# Fitting a minibinder to a CopG family ribbon-helix-helix protein

The site on this target, a CopG family ribbon-helix-helix protein from Actinomycetota, posed a mixed chemical problem. Arginines and glutamates lay among leucines and aromatic rings, so a binder had to cover nonpolar surface without burying charges that lacked a partner.

Target sequence: MAENRASVQRSFRLSRATSDLLDAAAESTGESRNALADRLLGEAVRADRHPLVRFHTGAAGRREPLLVGTRLLVRQVIATVRDHGGDVDASATYLHIRARVVRAAVAYYAEFTDEIDAATRWAGRIEAGERARWVREQAALA

Starting binder, a helical protein of 64 residues: MTEEEKFIRAYNRLDDDDLLELLQEMKEKADSERKKRLYEQIMRYVKVGGDPHVIIKVYREIIK

The predicted pose of the binder on its target:
């Protein structure tokens, strides 16, 4: 018999310096200390496991994994790989990045599939809304 | 290197602020109102984190 739980409690002792940084960051971002600590720890563990990935604050303040040395989000590279039928080398050529960077995005996606697919759906809705607004603006100016 | 390849390199390597500044300059130098509007469209897609293929597709319309 297994129970599915949304969160778990953990207790940690922090140095004063780390606690002060967390307080300042929470004040600056408007996040609760719990939300910020969970996010920062989760991002740090992910970046440690995937060293070509760092986290970037993008549209609407959403944190997304980004490929180091580029401005490309993991979801953007994955969308490109899909558009090229799963061909890593073709995707790398298209984006003018090294194939190892594309493979790093694929490796991250393989571990965090649901998160990236959810980000892709959310970003797709935002982009579609912008396109629709643009079309209406152009029609009004015609 | 083709114009499209030059754009993709810039798109991939510039941070958002530098890319938007470049796009604004290209818009101001564009020789038609149609091209200026298409540059504005690209800038708006960049601001919302639009996918590269959509942004590149609009750029292709500019350089036709």
């Amino acid at each position: 018999m297994a129970e599915n739980r949304a969160s778990v409690q953990r207790s940690f002792r922090l140095s004063r310096a780390t606690s002060d940084l967390l307080d300042a960051a929470a004040e600056s971002t408007g996040e609760s200390r719990n939300a910020l600590a969970d996010r920062l720890l989760g991002e740090a563990v992910r970046a440690d496991r995937h060293p070509l990935v760092r986290f970037h604050t993008g549209a609407a303040g959403r944190r997304e994994p980004l490929l180091v040395g580029t401005r490309l989000l993991v979801r953007q590279v994955i969308a490109t790989v899909r558009d090229h039928g799963g061909d890593v080398d073709a995707s790398a050529t298209y984006l003018h990045i090294r194939a190892r960077v594309v493979r790093a995005a694929v490796a991250y996606y393989a571990e965090f599939t649901d998160e990236i697919d959810a980000a892709t759906r959310w970003a797709g809705r935002i982009e579609a809304g912008e396109r629709a607004r643009w079309v209406r603006e152009q029609a009004a100016l015609a | 290197m083709t114009e499209e390849e030059k754009f993709i390199r810039a798109y991939n390597r510039l941070d958002d602020d530098d890319l938007l500044e470049l796009l604004q300059e290209m818009k101001e130098k564009a020789d038609s109102e149609r091209k200026k509007r298409l540059y504005e469209q690209i800038m708006r897609y960049v601001k919302v984190g639009g996918d590269p293929h959509v942004i590149i597709k609009v750029y292709r319309e500019i350089i036709k």

All structures and outcomes were computed rather than measured, with the effect of each mutation inferred from a model of the complex. Each variant was compared with the parent sequence, meaning the best design up to that point.

## N12L/I56Y

The predicted verdict on N12L/I56Y was strongly destabilizing for binding. In binder helix 1, Asn12 had hydrogen bonded to the backbones of target Arg71 and His96 and touched Leu72, while Ile56 in helix 4 had rested against target Tyr94. The variant could not be placed reliably on the target. Leucine cannot form side-chain hydrogen bonds and tyrosine is bulkier than isoleucine, so either mutation might have been responsible. Neither was kept.

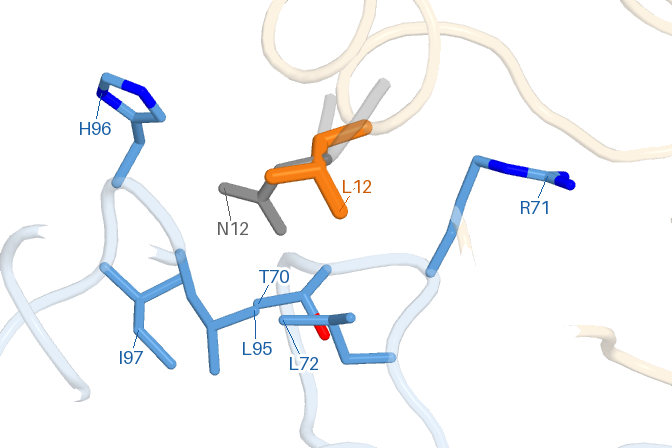
N12L, with the old side chain in gray, the new one in orange and target residues, including Arg71, Leu72 and His96, in blue. Here and below, any dashes link polar atoms that lie close in one sampled model; the discussion ignores those that don't recur across predictions.

## Y45E

With Y45E, modelled target engagement was greatly reduced, and the starting design remained the parent sequence. Tyr45 in binder helix 3 had lain against target Glu130 and Arg131. No dependable arrangement emerged for the variant, but glutamate plausibly removed useful aromatic surface and brought a repelling charge toward Glu130.

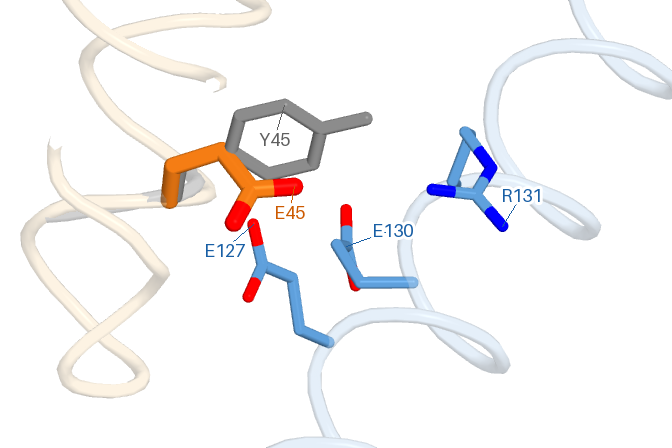
Y45E laid onto the earlier design's pose, beside target Glu127, Glu130 and Arg131.

## L19F/G50A

Judged against the parent sequence, L19F/G50A conferred much better predicted binding. In the binder loop between helices 3 and 4, Ala50 kept glycine's backbone hydrogen bond to target Gln76 and added packing against Glu127, to which binder Asp51 gained a backbone hydrogen bond. In helix 2, Phe19 gave up leucine's contact with target Arg71. Binder Leu14 also lost its bond to that arginine, while binder Tyr11 gained contact with target Leu72.

Alanine may have filled a gap and stiffened the loop, although its effect could not be separated from that of phenylalanine. Both mutations were carried forward.

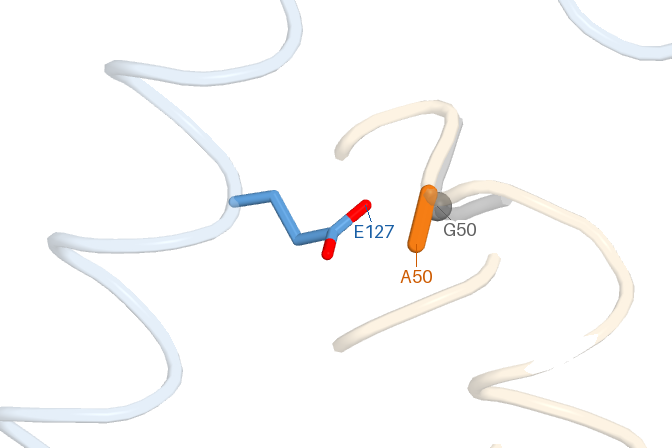
G50A beside target Glu127.

## M43I/V48I

M43I/V48I was predicted to reduce affinity and was dropped. In binder helix 3, position 43 had no consistent target contact with either residue. Ile48 retained valine's contacts with target Ile126 and Glu130 and added Glu127. Elsewhere, binder Tyr11 lost its hydrogen bond to target Arg71, and binder Tyr45 its contact with target Arg131. An extra local contact thus did not guarantee a better interface.

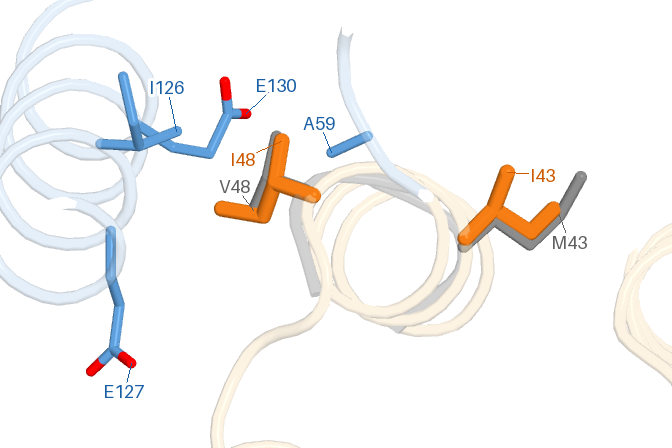
M43I/V48I with target Ala59, Ile126, Glu127 and Glu130.

## E5R

With E5R, the modelled interaction was undermined, so Glu5 stayed in binder helix 1. Both side chains leaned on target His96, and the variant even gained contacts elsewhere, leaving the decline unexplained by contacts alone. Possibly an acid suited the neighboring histidine better than a positive charge did.

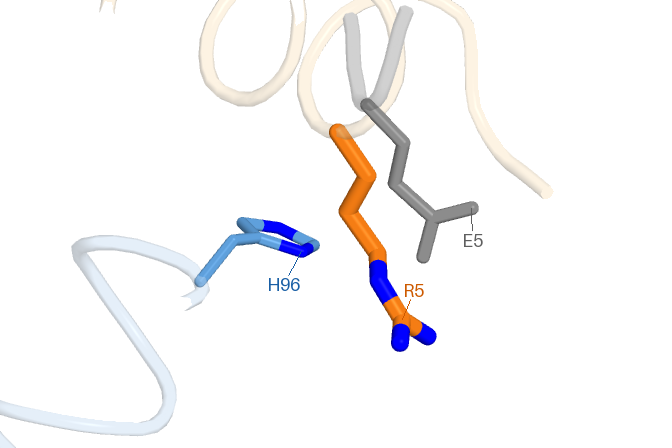
E5R beside target His96.

## V48I

Introducing V48I alone left predicted binding about the same, and valine was retained. Either residue sat against target Ile126 and Glu130, while nearby binder residues traded some contacts for others. The extra carbon appeared to be tolerated, suggesting that the earlier M43I/V48I decline came from M43I or from the combination.

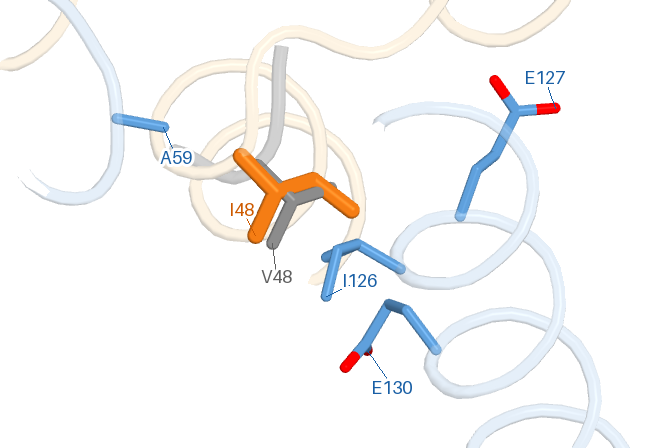
V48I among target Ala59, Ile126, Glu127 and Glu130.

## E40Q

The computed verdict on E40Q was neutral for binding, and it was not adopted. Glu40 in binder helix 3 had touched target Trp134, whereas glutamine found no lasting partner. The salt bridge from binder Arg44 to target Glu130 also disappeared, so neither interaction seemed essential.

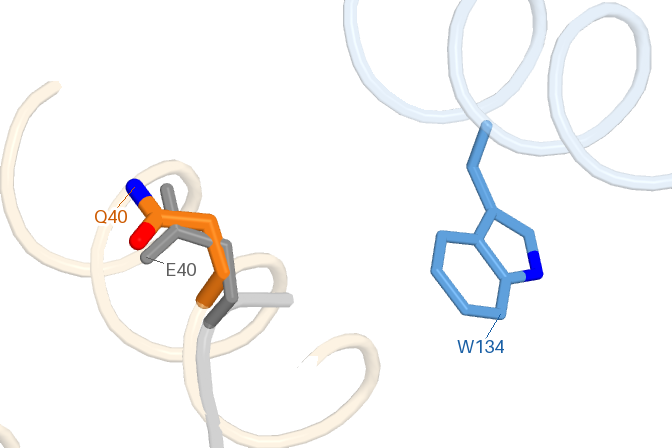
E40Q near target Trp134.

## E40M

Under E40M, predicted target engagement was comparable to that of the parent sequence, which stayed unchanged. Methionine often packs well against aromatic rings, yet here it made no sustained contact with target Trp134. Binder Arg44 again lost its bridge to target Glu130. Together, the two substitutions suggested that position 40 contributed little.

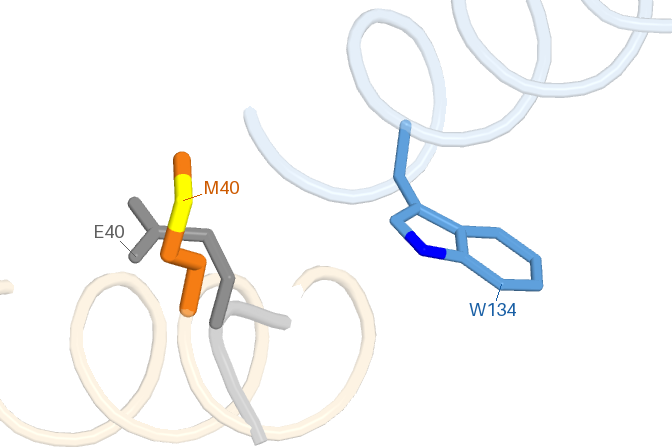
E40M near target Trp134.

## Q41Y/P52N

Relative to the parent sequence, Q41Y/P52N conferred greatly diminished predicted binding and was discarded. Binder Gln41 had contacted target Trp134, and Pro52, at the start of binder helix 4, had nestled against target Gln76 and Leu95. The variant's placement was too uncertain to read new contacts. Asparagine may have sacrificed proline's rigidity and nonpolar surface, or tyrosine may have crowded the tryptophan.

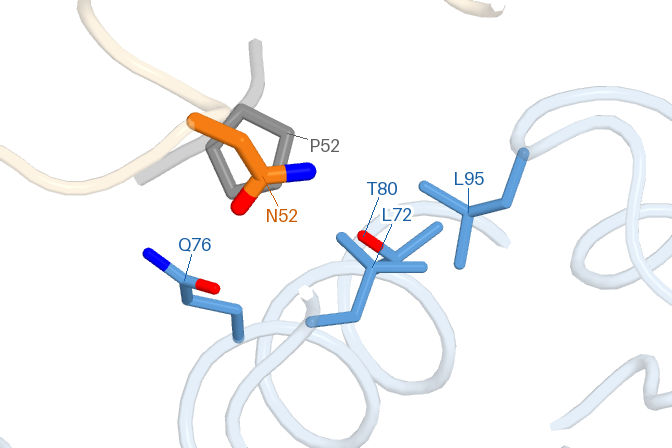
P52N with target Leu72, Gln76, Thr80 and Leu95.

## R44K/I56L

R44K/I56L was predicted to reduce affinity sharply and was not kept. Arg44 in binder helix 3 had packed against target Glu130 and Trp134 and formed salt bridges with Glu130 and Glu137. Lysine preserved only the Glu130 packing and the Glu137 bridge. Binder Leu56, like isoleucine, touched target Tyr94. Arginine's flat guanidinium group may have suited the tryptophan better, but the altered branching at position 56 could also have mattered.

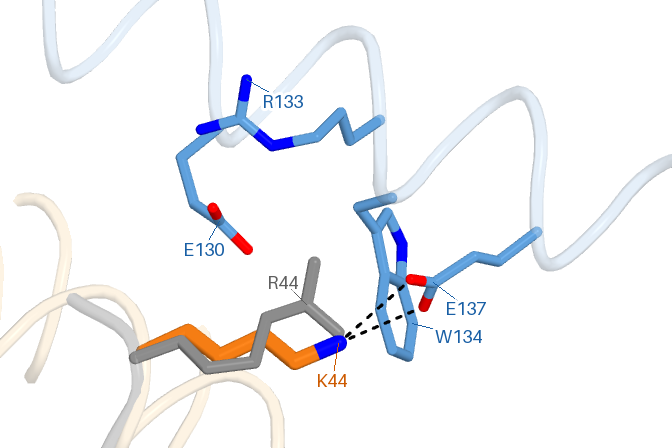
R44K among target Glu130, Arg133, Trp134 and Glu137.

## E5Q

E5Q weakened the modelled interaction and was set aside. Glutamine only grazed target His96, against which glutamate had packed, and contacts shifted at binder Tyr11 and Asn12. Since both a neutral and a positive replacement fared worse, the negative charge at position 5 was probably useful.

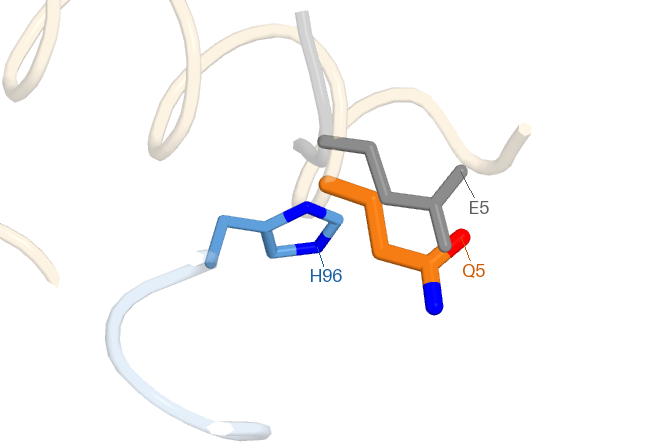
E5Q beside target His96.

## N12S

Introducing N12S gave tighter predicted binding. In the parent sequence, binder Asn12 shared a backbone-to-backbone hydrogen bond with target Arg71, touched Leu72 and bonded to the backbone of Leu95. Serine kept both bonds but lost the Leu72 contact, and binder Arg44 and Tyr45 each shed a contact too. No new contact explained the gain, though a smaller residue may have fitted more easily against the target backbone. N12S joined L19F/G50A in the parent sequence.

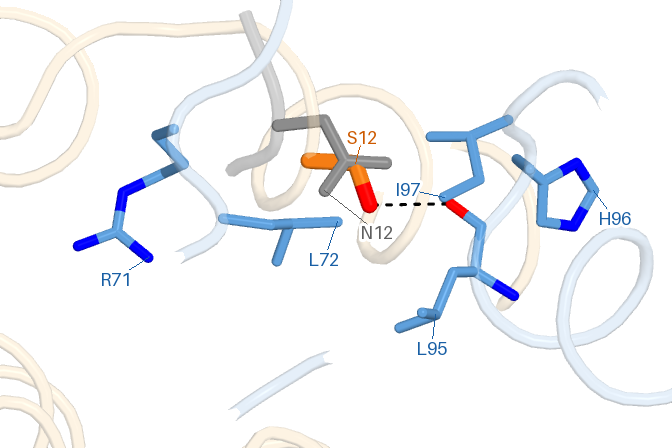
N12S with target Arg71, Leu72, Leu95, His96 and Ile97.

## Y11E

Y11E was computed to be destabilizing for binding, so tyrosine stayed. Binder Tyr11 had hydrogen bonded to target Arg71 and lain against both Arg71 and Leu72. Glutamate made only a backbone hydrogen bond to Arg71, with no salt bridge despite the opposite charges. The ring's packing apparently offered more than a nearby acid could.

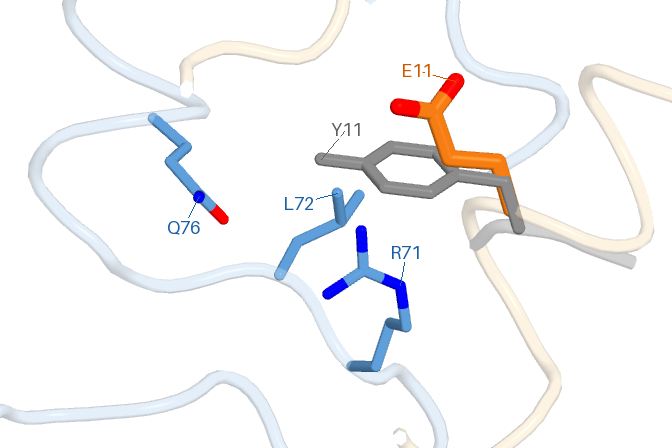
Y11E beside target Arg71, Leu72 and Gln76.

## S12A

With S12A, modelled target engagement was about level with the parent sequence, and serine was retained. Binder Ala12 kept the backbone bond to target Arg71, lost the bond to Leu95 and gained packing against Leu72. Small size may therefore have mattered more than serine's hydroxyl, or the packing may have offset the lost bond.

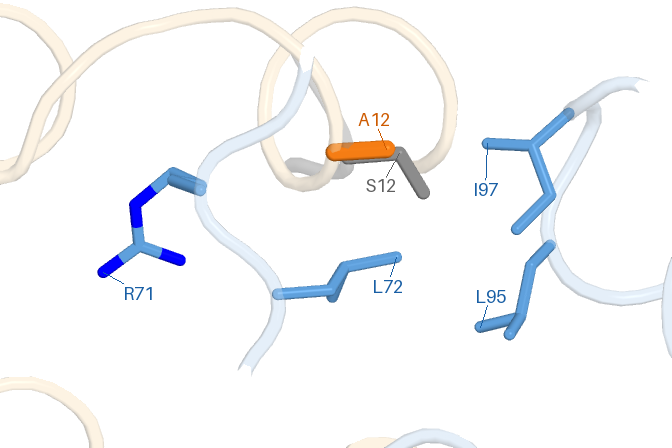
S12A with target Arg71, Leu72, Leu95 and Ile97.

## S12T/I56L

Set against the parent sequence, S12T/I56L conferred weaker predicted binding and was rejected. Binder Thr12 kept both of serine's hydrogen bonds and added contacts with target Thr70 and Leu72, while binder Leu56 still met target Tyr94. These contacts did not explain the loss. Threonine may have been too bulky, but both variants containing I56L had declined, and neither mutation was tested alone.

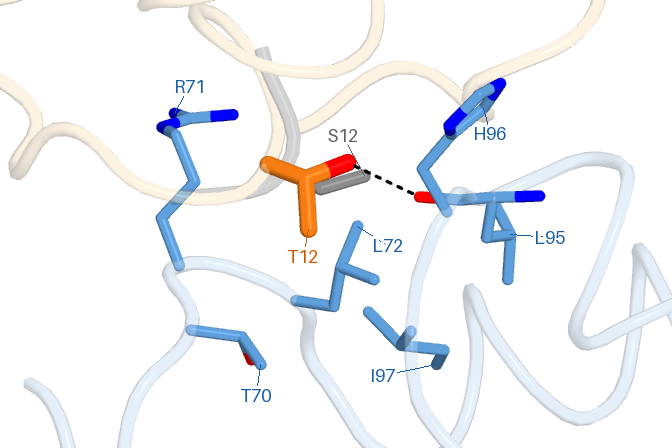
S12T among target residues including Thr70, Arg71, Leu72 and Leu95.

## L38A/R60E

L38A/R60E was predicted to preserve affinity without improving it, and was not carried forward. In binder helix 3, Ala38 kept little of leucine's contact with target Trp134, and Arg37 lost contact with the same ring. Binder Arg60 had only brushed target Tyr94, and Glu60 had no regular partner. The lost contacts seemed dispensable, although renewed packing of binder Tyr45 against target Arg131 may have compensated.

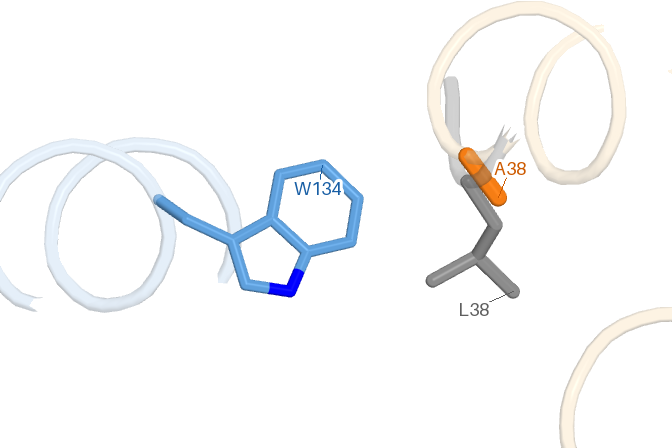
L38A beside target Trp134.

## The resulting design

The best design overall carried N12S/L19F/G50A. Its predicted binding was far better than that of the starting design, and its interface was modelled with confidence.

Final sequence: MTEEEKFIRAYSRLDDDDFLELLQEMKEKADSERKKRLYEQIMRYVKVGADPHVIIKVYREIIK

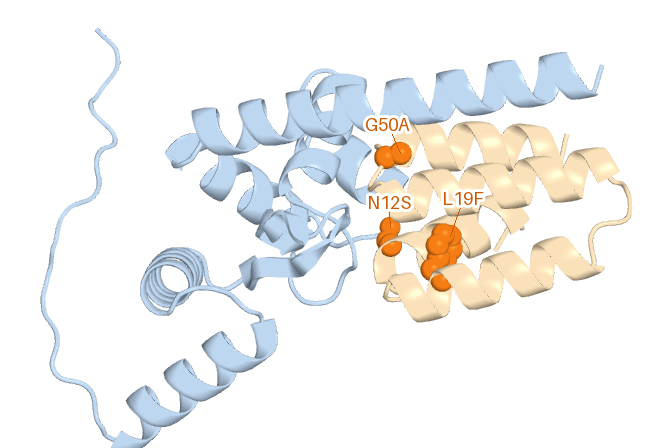
The whole final complex, with the target in pale blue, the binder in pale orange and the N12S/L19F/G50A side chains as orange spheres.

## What this target wants from a binder

Around target Arg71, Leu72, Leu95 and His96, the predictions favored a small residue at binder position 12, either serine or alanine, bonded backbone to backbone with Arg71. They also preferred tyrosine to glutamate at position 11, and glutamate to arginine or glutamine at position 5. Binder Asp16 supplied a salt bridge to target Arg71, though it was never varied.

Near target Arg75, Gln76 and Glu127, the favored binder loop offered backbone hydrogen bonds and Ala50, which arrived together with Phe19. Along helix 3, the predictions favored aromatic Tyr45 against target Glu130 and accepted valine or isoleucine at position 48 against target Ile126. Binder positions 38, 40 and 60 tolerated the substitutions tried.

The predictions argued against glutamate at position 11 and especially at 45. On the less direct evidence of paired mutations, they also favored avoiding bulk at position 12 and keeping binder Gln41, Met43, Arg44, Pro52 and Ile56.